# Nanobody mutations against a Deferribacterales AIG2-like protein

A tyrosine on one of the target's strands lay within reach of both CDR1 and CDR2 of the starting nanobody, at a site that also held acidic residues and hydrophobic side chains. The target was a gamma-glutamylcyclotransferase AIG2-like domain-containing protein from Deferribacterales, possibly a single domain of it.

Target sequence: MIIFVYGTLMKGFSGHNEYLTGKEPEAKGYIKGELFHLPEGYPIAIENSVSEVYGEIYCVTEESLFRIREYEDIDEADPLYIEKAVKVYTDREVVQAAVFLASKRYEKQIREKGVPVLSGRWRDFIL

Starting nanobody (VHH, 113 residues): DVQLQASGGGSVQAGGSLRLSCVASQNLTRFQKVGWYRQVPGSQRERVALIVSRLLIIAGSVEGRFTISRDNAKNSIYLQMNNLKPEDSAVYYCRARTLKKYWGQGTQVTVSS

Nothing was measured in the lab; every structure and every effect was computed. Each design added mutations to the best design so far and was compared with it. Numbering runs sequentially along each chain, not by an antibody scheme.

## 1. V52I/A59L

With the CDR2 mutations V52I/A59L, predicted binding was much weaker, and the starting design stayed in place. The binder's V52 had packed against target Y42 and L80, while A59 only grazed target D78 and R105. The mutant could not be placed reliably on the target. Both side chains grew, so crowding was plausible, but their effects could not be separated.

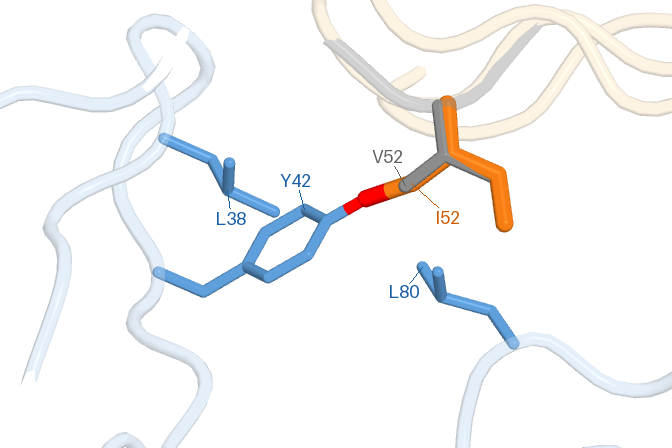
V52I with target L38, Y42 and L80, showing the old side chain in gray, the new one in orange and target residues in blue. Only one of the repeated predictions is pictured each time, with dashes for its possible hydrogen bonds; the text follows the consensus of the predictions, so the two can differ.

## 2. S53H

S53H in CDR2 was predicted to be very harmful and was dropped. The serine had rested against target L38 and hydrogen-bonded to E40 and the backbone of P39. Histidine gave no dependable model of the complex. A small hydroxyl can get close to a backbone, and an imidazole ring probably did not fit in the same space.

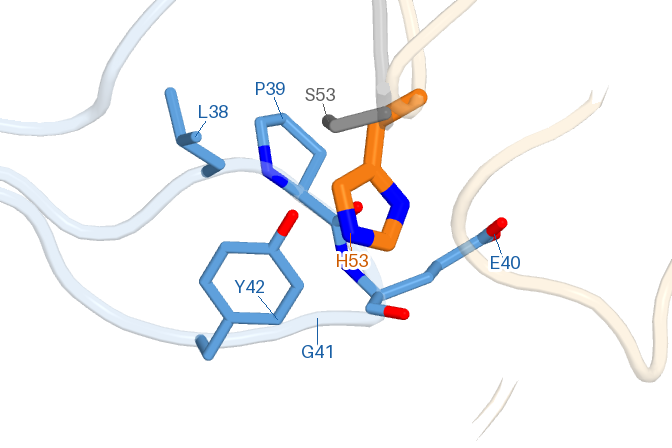
S53H with target L38, P39, E40 and Y42.

## 3. R97T

The CDR3 mutation R97T raised predicted affinity, and this became the best design so far. The arginine had formed salt bridges with target E70 and D73, hydrogen-bonded to the E70 backbone and packed against Y71. Threonine made no lasting contact.

The binder's K101 took over part of the job, trading its salt bridge with target E70 for one with D73 and a hydrogen bond to the E70 backbone. Binder Q32 lost its hydrogen bond to target Y71. With K33, R95 and K101 already facing these acids, the binder may have carried more positive charge there than was useful.

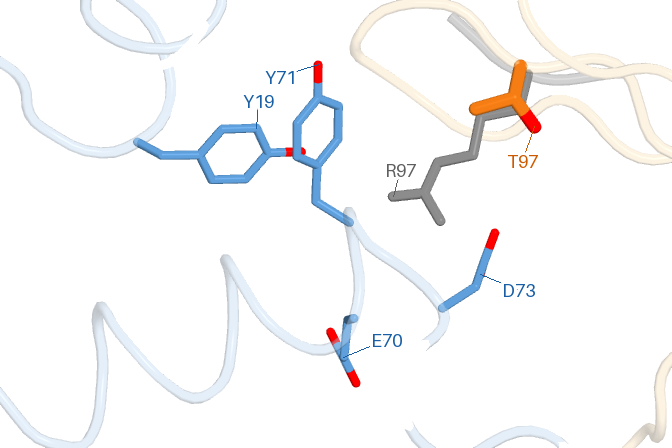
R97T with target Y19, E70, Y71 and D73.

## 4. A59V

The modelled interaction got far weaker with A59V in CDR2, which was not kept. The alanine had no steady contact with the target, yet valine left the complex without a credible pose. The contacts did not explain this; a branched side chain may have disturbed the binder's own shape. It also suggested that A59L could have been enough to spoil design 1.

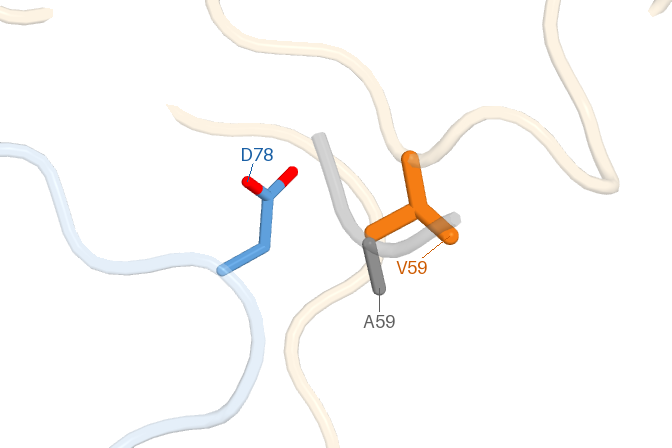
A59V with target D78.

## 5. L55Y/R95P

L55Y/R95P was expected to hurt badly and was discarded. In CDR2, L55 had been nestled among target L38, L80, Q109, I110 and K113. In CDR3, R95 had formed salt bridges with target D73 and E76. No reliable pose emerged. Tyrosine may have overfilled a largely hydrophobic pocket, while proline removed a charge and restricted the backbone. Either could have been responsible.

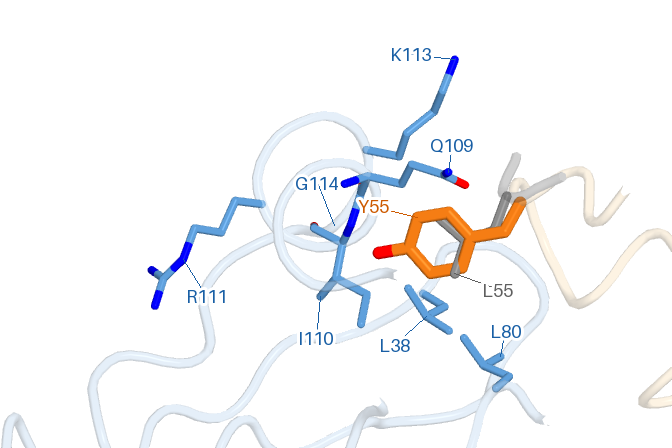
L55Y with target L38, L80, Q109, I110 and K113.

## 6. S53K/L55Y

Predicted affinity fell sharply for S53K/L55Y, so this CDR2 pair was set aside. The binder's S53 had hydrogen-bonded to the backbone of target P39, and both S53 and L55 had touched target L38. The new contacts could not be modelled with confidence. Larger side chains at these neighbouring positions probably lacked room, although neither mutation was isolated here.

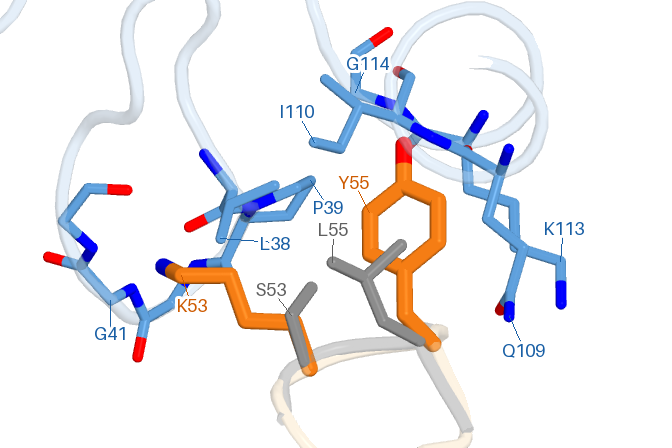
S53K/L55Y laid onto the earlier design's pose, with target L38, P39, Y42, Q109 and I110.

## 7. Q32R/I58Y

Q32R/I58Y left predicted binding about the same and was not carried forward. In CDR1, Q32 had packed against target Y42. Arginine kept that contact, added a backbone hydrogen bond to Y42, and both packed against and hydrogen-bonded to target Y71. In CDR2, I58 had brushed target R105 and Y106, whereas Y58 made a backbone hydrogen bond to R105. The extra contacts brought no net gain.

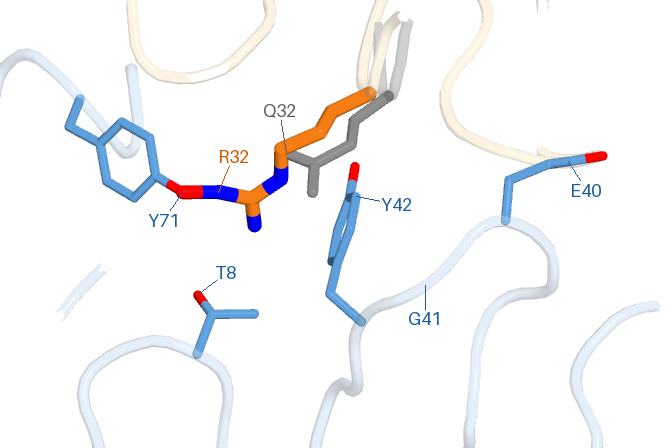
Q32R with target T8, Y42 and Y71.

## 8. Q32R/I57L

Predicted binding was stronger with Q32R/I57L, and both mutations joined R97T in the best design so far. Where glutamine had touched only target Y42, arginine packed against T8 and Y42 and hydrogen-bonded to Y71. In CDR2, L57 kept the isoleucine's packing on target Y106 but gave up L80. The binder's framework R47 gained a hydrogen bond to target Y106, lost one to the A77 backbone and came near the like-charged R105.

Arginine's long, flat-tipped side chain plausibly suited the tyrosines. The contrast with design 7 hinted that I57L mattered, or that I58Y had masked a benefit, but neither Q32R nor I57L was tested alone.

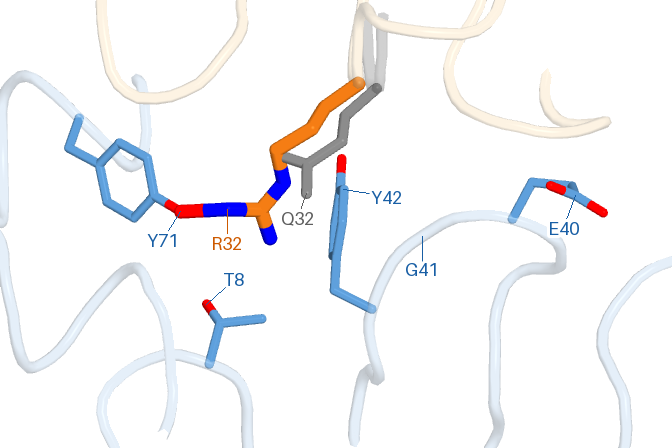
Q32R with target T8, E40, Y42 and Y71.

## 9. T98S

T98S in CDR3 was predicted to be harmless, but offered no gain and was left out. Threonine and serine both made only glancing contact with target Y71. Packing on that ring passed from the binder's L99 to its R32. The threonine's methyl group apparently contributed little.

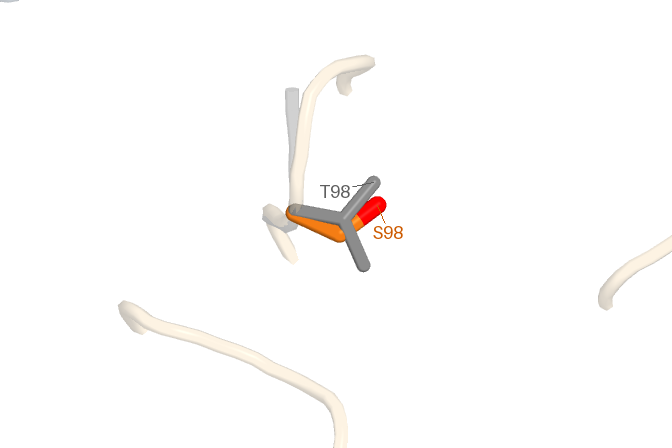
T98S, with no target residue close enough to be drawn.

## 10. R54V

Predicted affinity was essentially unchanged by R54V in CDR2, so the best design so far stood. Valine packed against target P39 and K113 as arginine had, but without the backbone hydrogen bond to K113. Binder L55 lost touch with target K113, and binder R32 gained packing on Y71. A short hydrocarbon side chain seemed sufficient here, with no need for positive charge.

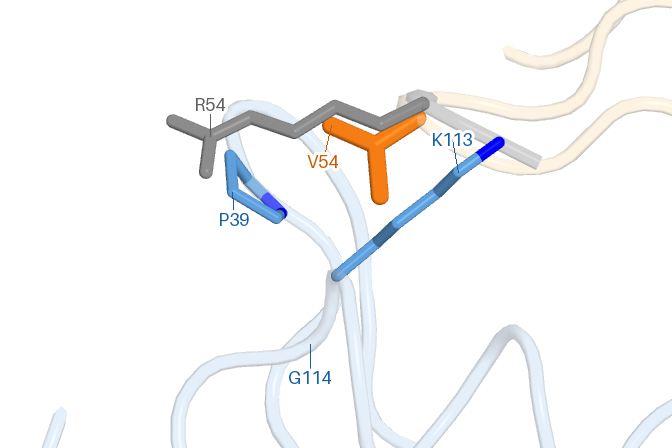
R54V with target P39, K113 and G114.

## 11. V52A/R54V

The modelled interaction got stronger with V52A/R54V, and both CDR2 mutations were carried forward. V54 again packed against target P39 and K113, and binder L55 again lost K113. Alanine only skimmed target Y42 and L80, where V52 had packed. Other binder residues closed in: S53 packed against Y42, while R32 gained a backbone hydrogen bond to Y42 and packing on Y71.

Since R54V alone had been neutral, the gain pointed to V52A, at least alongside V54. Trimming this side chain may have let the loops settle around target Y42.

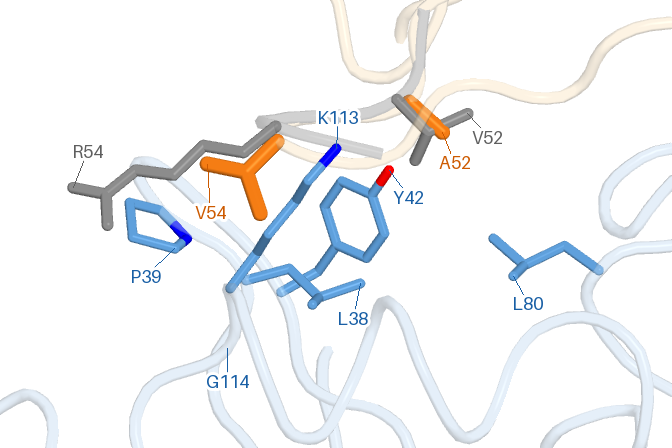
V52A/R54V with target L38, P39, Y42, L80 and K113.

## 12. R32K/L50F

R32K/L50F gave weaker predicted binding and was rejected. Lysine preserved the arginine's contacts with target Y42 and a salt bridge to E72 that R32 had by now formed, but lost the packing and hydrogen bond to Y71. In CDR2, L50 had been marginally in touch with target E76, and phenylalanine made no persistent contact. Lysine may have been a poor substitute for the broad guanidinium group, though L50F could also have contributed.

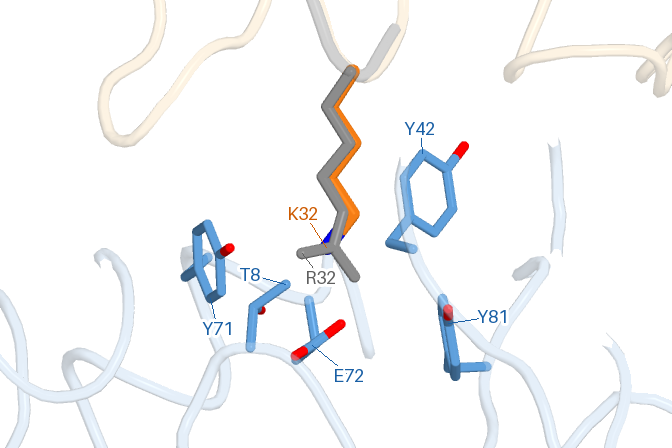
R32K with target Y42, Y71 and E72.

## 13. L55T

L55T lowered predicted affinity by a large margin and was not adopted. Leucine had packed against target L38, L80, Q109 and I110; threonine reached only L80 and Y106. The binder's V54 picked up Q109 and I110, and its S53 hydrogen-bonded to target E40. However, binder R32 lost its backbone hydrogen bond to target Y42, and R47 lost its bond to the D78 backbone. A short, polar residue probably underfilled the pocket and let the interface shift.

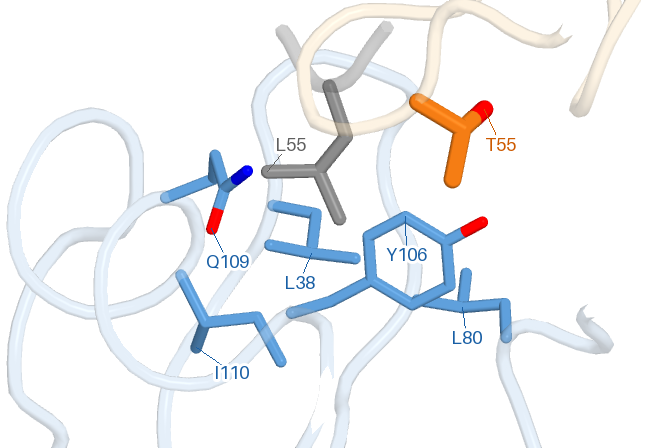
L55T with target L38, L80, Y106, Q109 and I110.

## 14. R32I/L55V

R32I/L55V was predicted to be harmful, and the best design so far was retained. Isoleucine held on to target Y42 but lost the arginine's contacts with Y71 and E72. Valine kept target L38, L80 and Q109 and exchanged I110 for Y106. The drop was smaller than for the similarly sized threonine in design 13, suggesting that the pocket preferred a nonpolar residue. How the cost divided between the mutations was unclear.

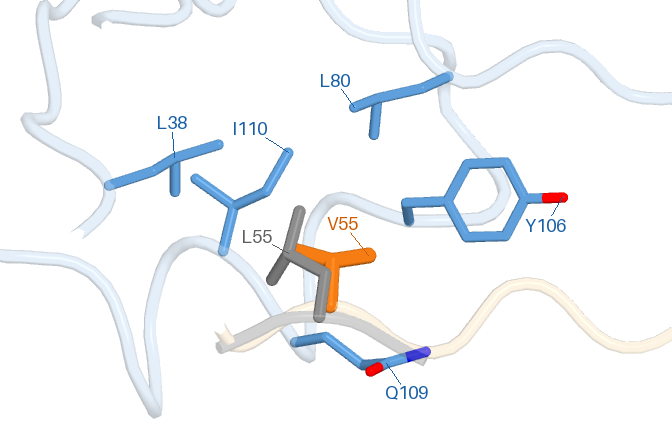
L55V with target L38, L80, Y106, Q109 and I110.

## 15. L99I

L99I in CDR3 was expected neither to help nor to hurt, and leucine stayed. Both side chains packed against target S14 and E18, with a backbone hydrogen bond to Y19. Isoleucine also packed against Y19, to no evident benefit. This helical patch seemed to accept either branching pattern.

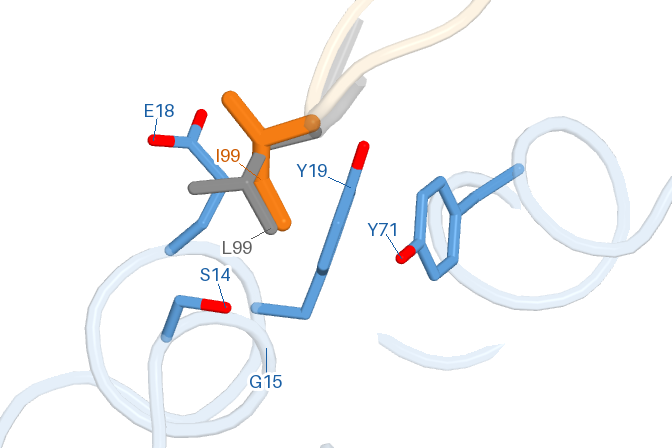
L99I with target S14, E18, Y19 and Y71.

## 16. L50H/L57K

Predicted binding became much weaker with L50H/L57K, and neither mutation was kept. The binder's L50 had lain at the edge of contact with target E76, and L57 had packed against Y106. The mutant had no trustworthy pose. A charged lysine may have been unwelcome beside the aromatic ring, but histidine could equally have upset CDR2.

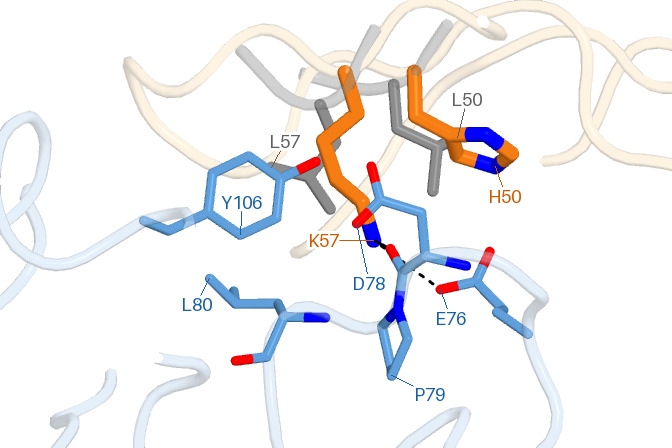
L50H/L57K with target E76, D78, L80 and Y106.

## 17. L55T/L56G

L55T/L56G was predicted to be severely harmful and was dropped. The binder's L55 had filled the pocket lined by target L38, L80, Q109 and I110, and the L56 backbone had hydrogen-bonded to Q109. No convincing pose was found. L55T had already been very costly alone; glycine may have loosened CDR2 further, but its own effect was uncertain.

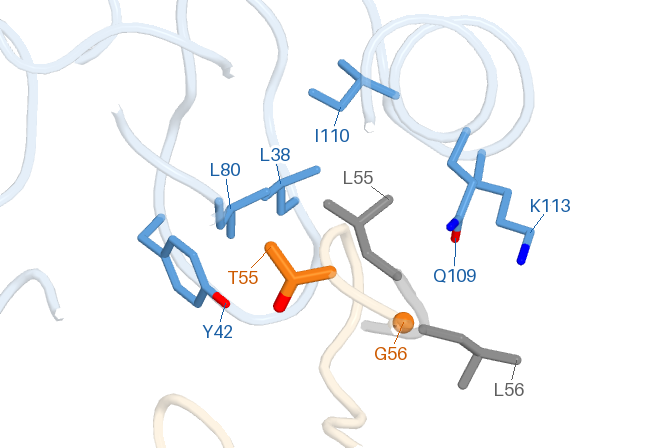
L55T/L56G laid onto the earlier design's pose, with target L38, L80, Q109 and I110.

## The best design and what the target wants

Design 11 was the best overall, carrying Q32R/V52A/R54V/I57L/R97T. Its interface was modelled with confidence, and its predicted binding was far stronger than that of the start.

Final sequence: DVQLQASGGGSVQAGGSLRLSCVASQNLTRFRKVGWYRQVPGSQRERVALIASVLLLIAGSVEGRFTISRDNAKNSIYLQMNNLKPEDSAVYYCRATTLKKYWGQGTQVTVSS

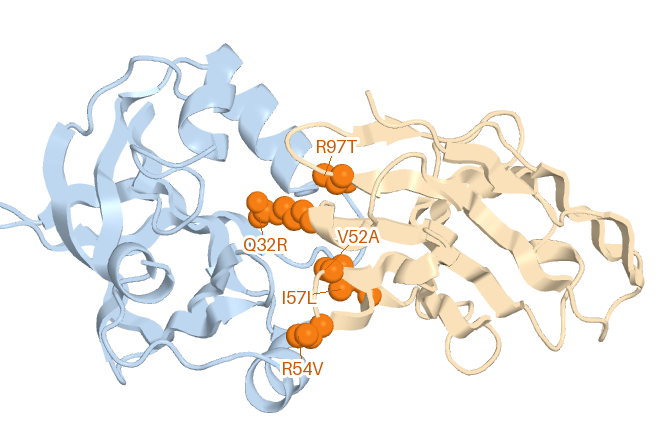
The whole final complex, with the target in pale blue, the binder in pale orange and side chains that differ from the start as orange spheres.

The predictions favored a compact, largely nonpolar CDR2. Leucine at binder position 55 filled the pocket of target L38, L80, Q109 and I110, and leucine at 57 rested on Y106, while the backbone at 56 and 58 hydrogen-bonded to Q109 and R105. Small residues suited the surroundings of target Y42: alanine at 52 and serine at 53. Arginine at 32 spanned target Y42, Y71 and E72, although its contribution was never isolated.

The target's acidic stretch around E70, D73 and E76 was served by binder K33, R47, R95 and K101, with Y37 hydrogen-bonding to E76. Most of these were never varied. Threonine was favored over a further arginine at 97. Binder positions 54, 98 and 99 tolerated the substitutions tried.

The predictions argued most clearly against histidine at 53, threonine at 55 and valine at 59, even though alanine there hardly met the target. Designs with a larger residue at 52, tyrosine at 55, proline at 95, lysine at 57 or a ring at 50 also fared poorly, but each of those was seen only alongside another mutation.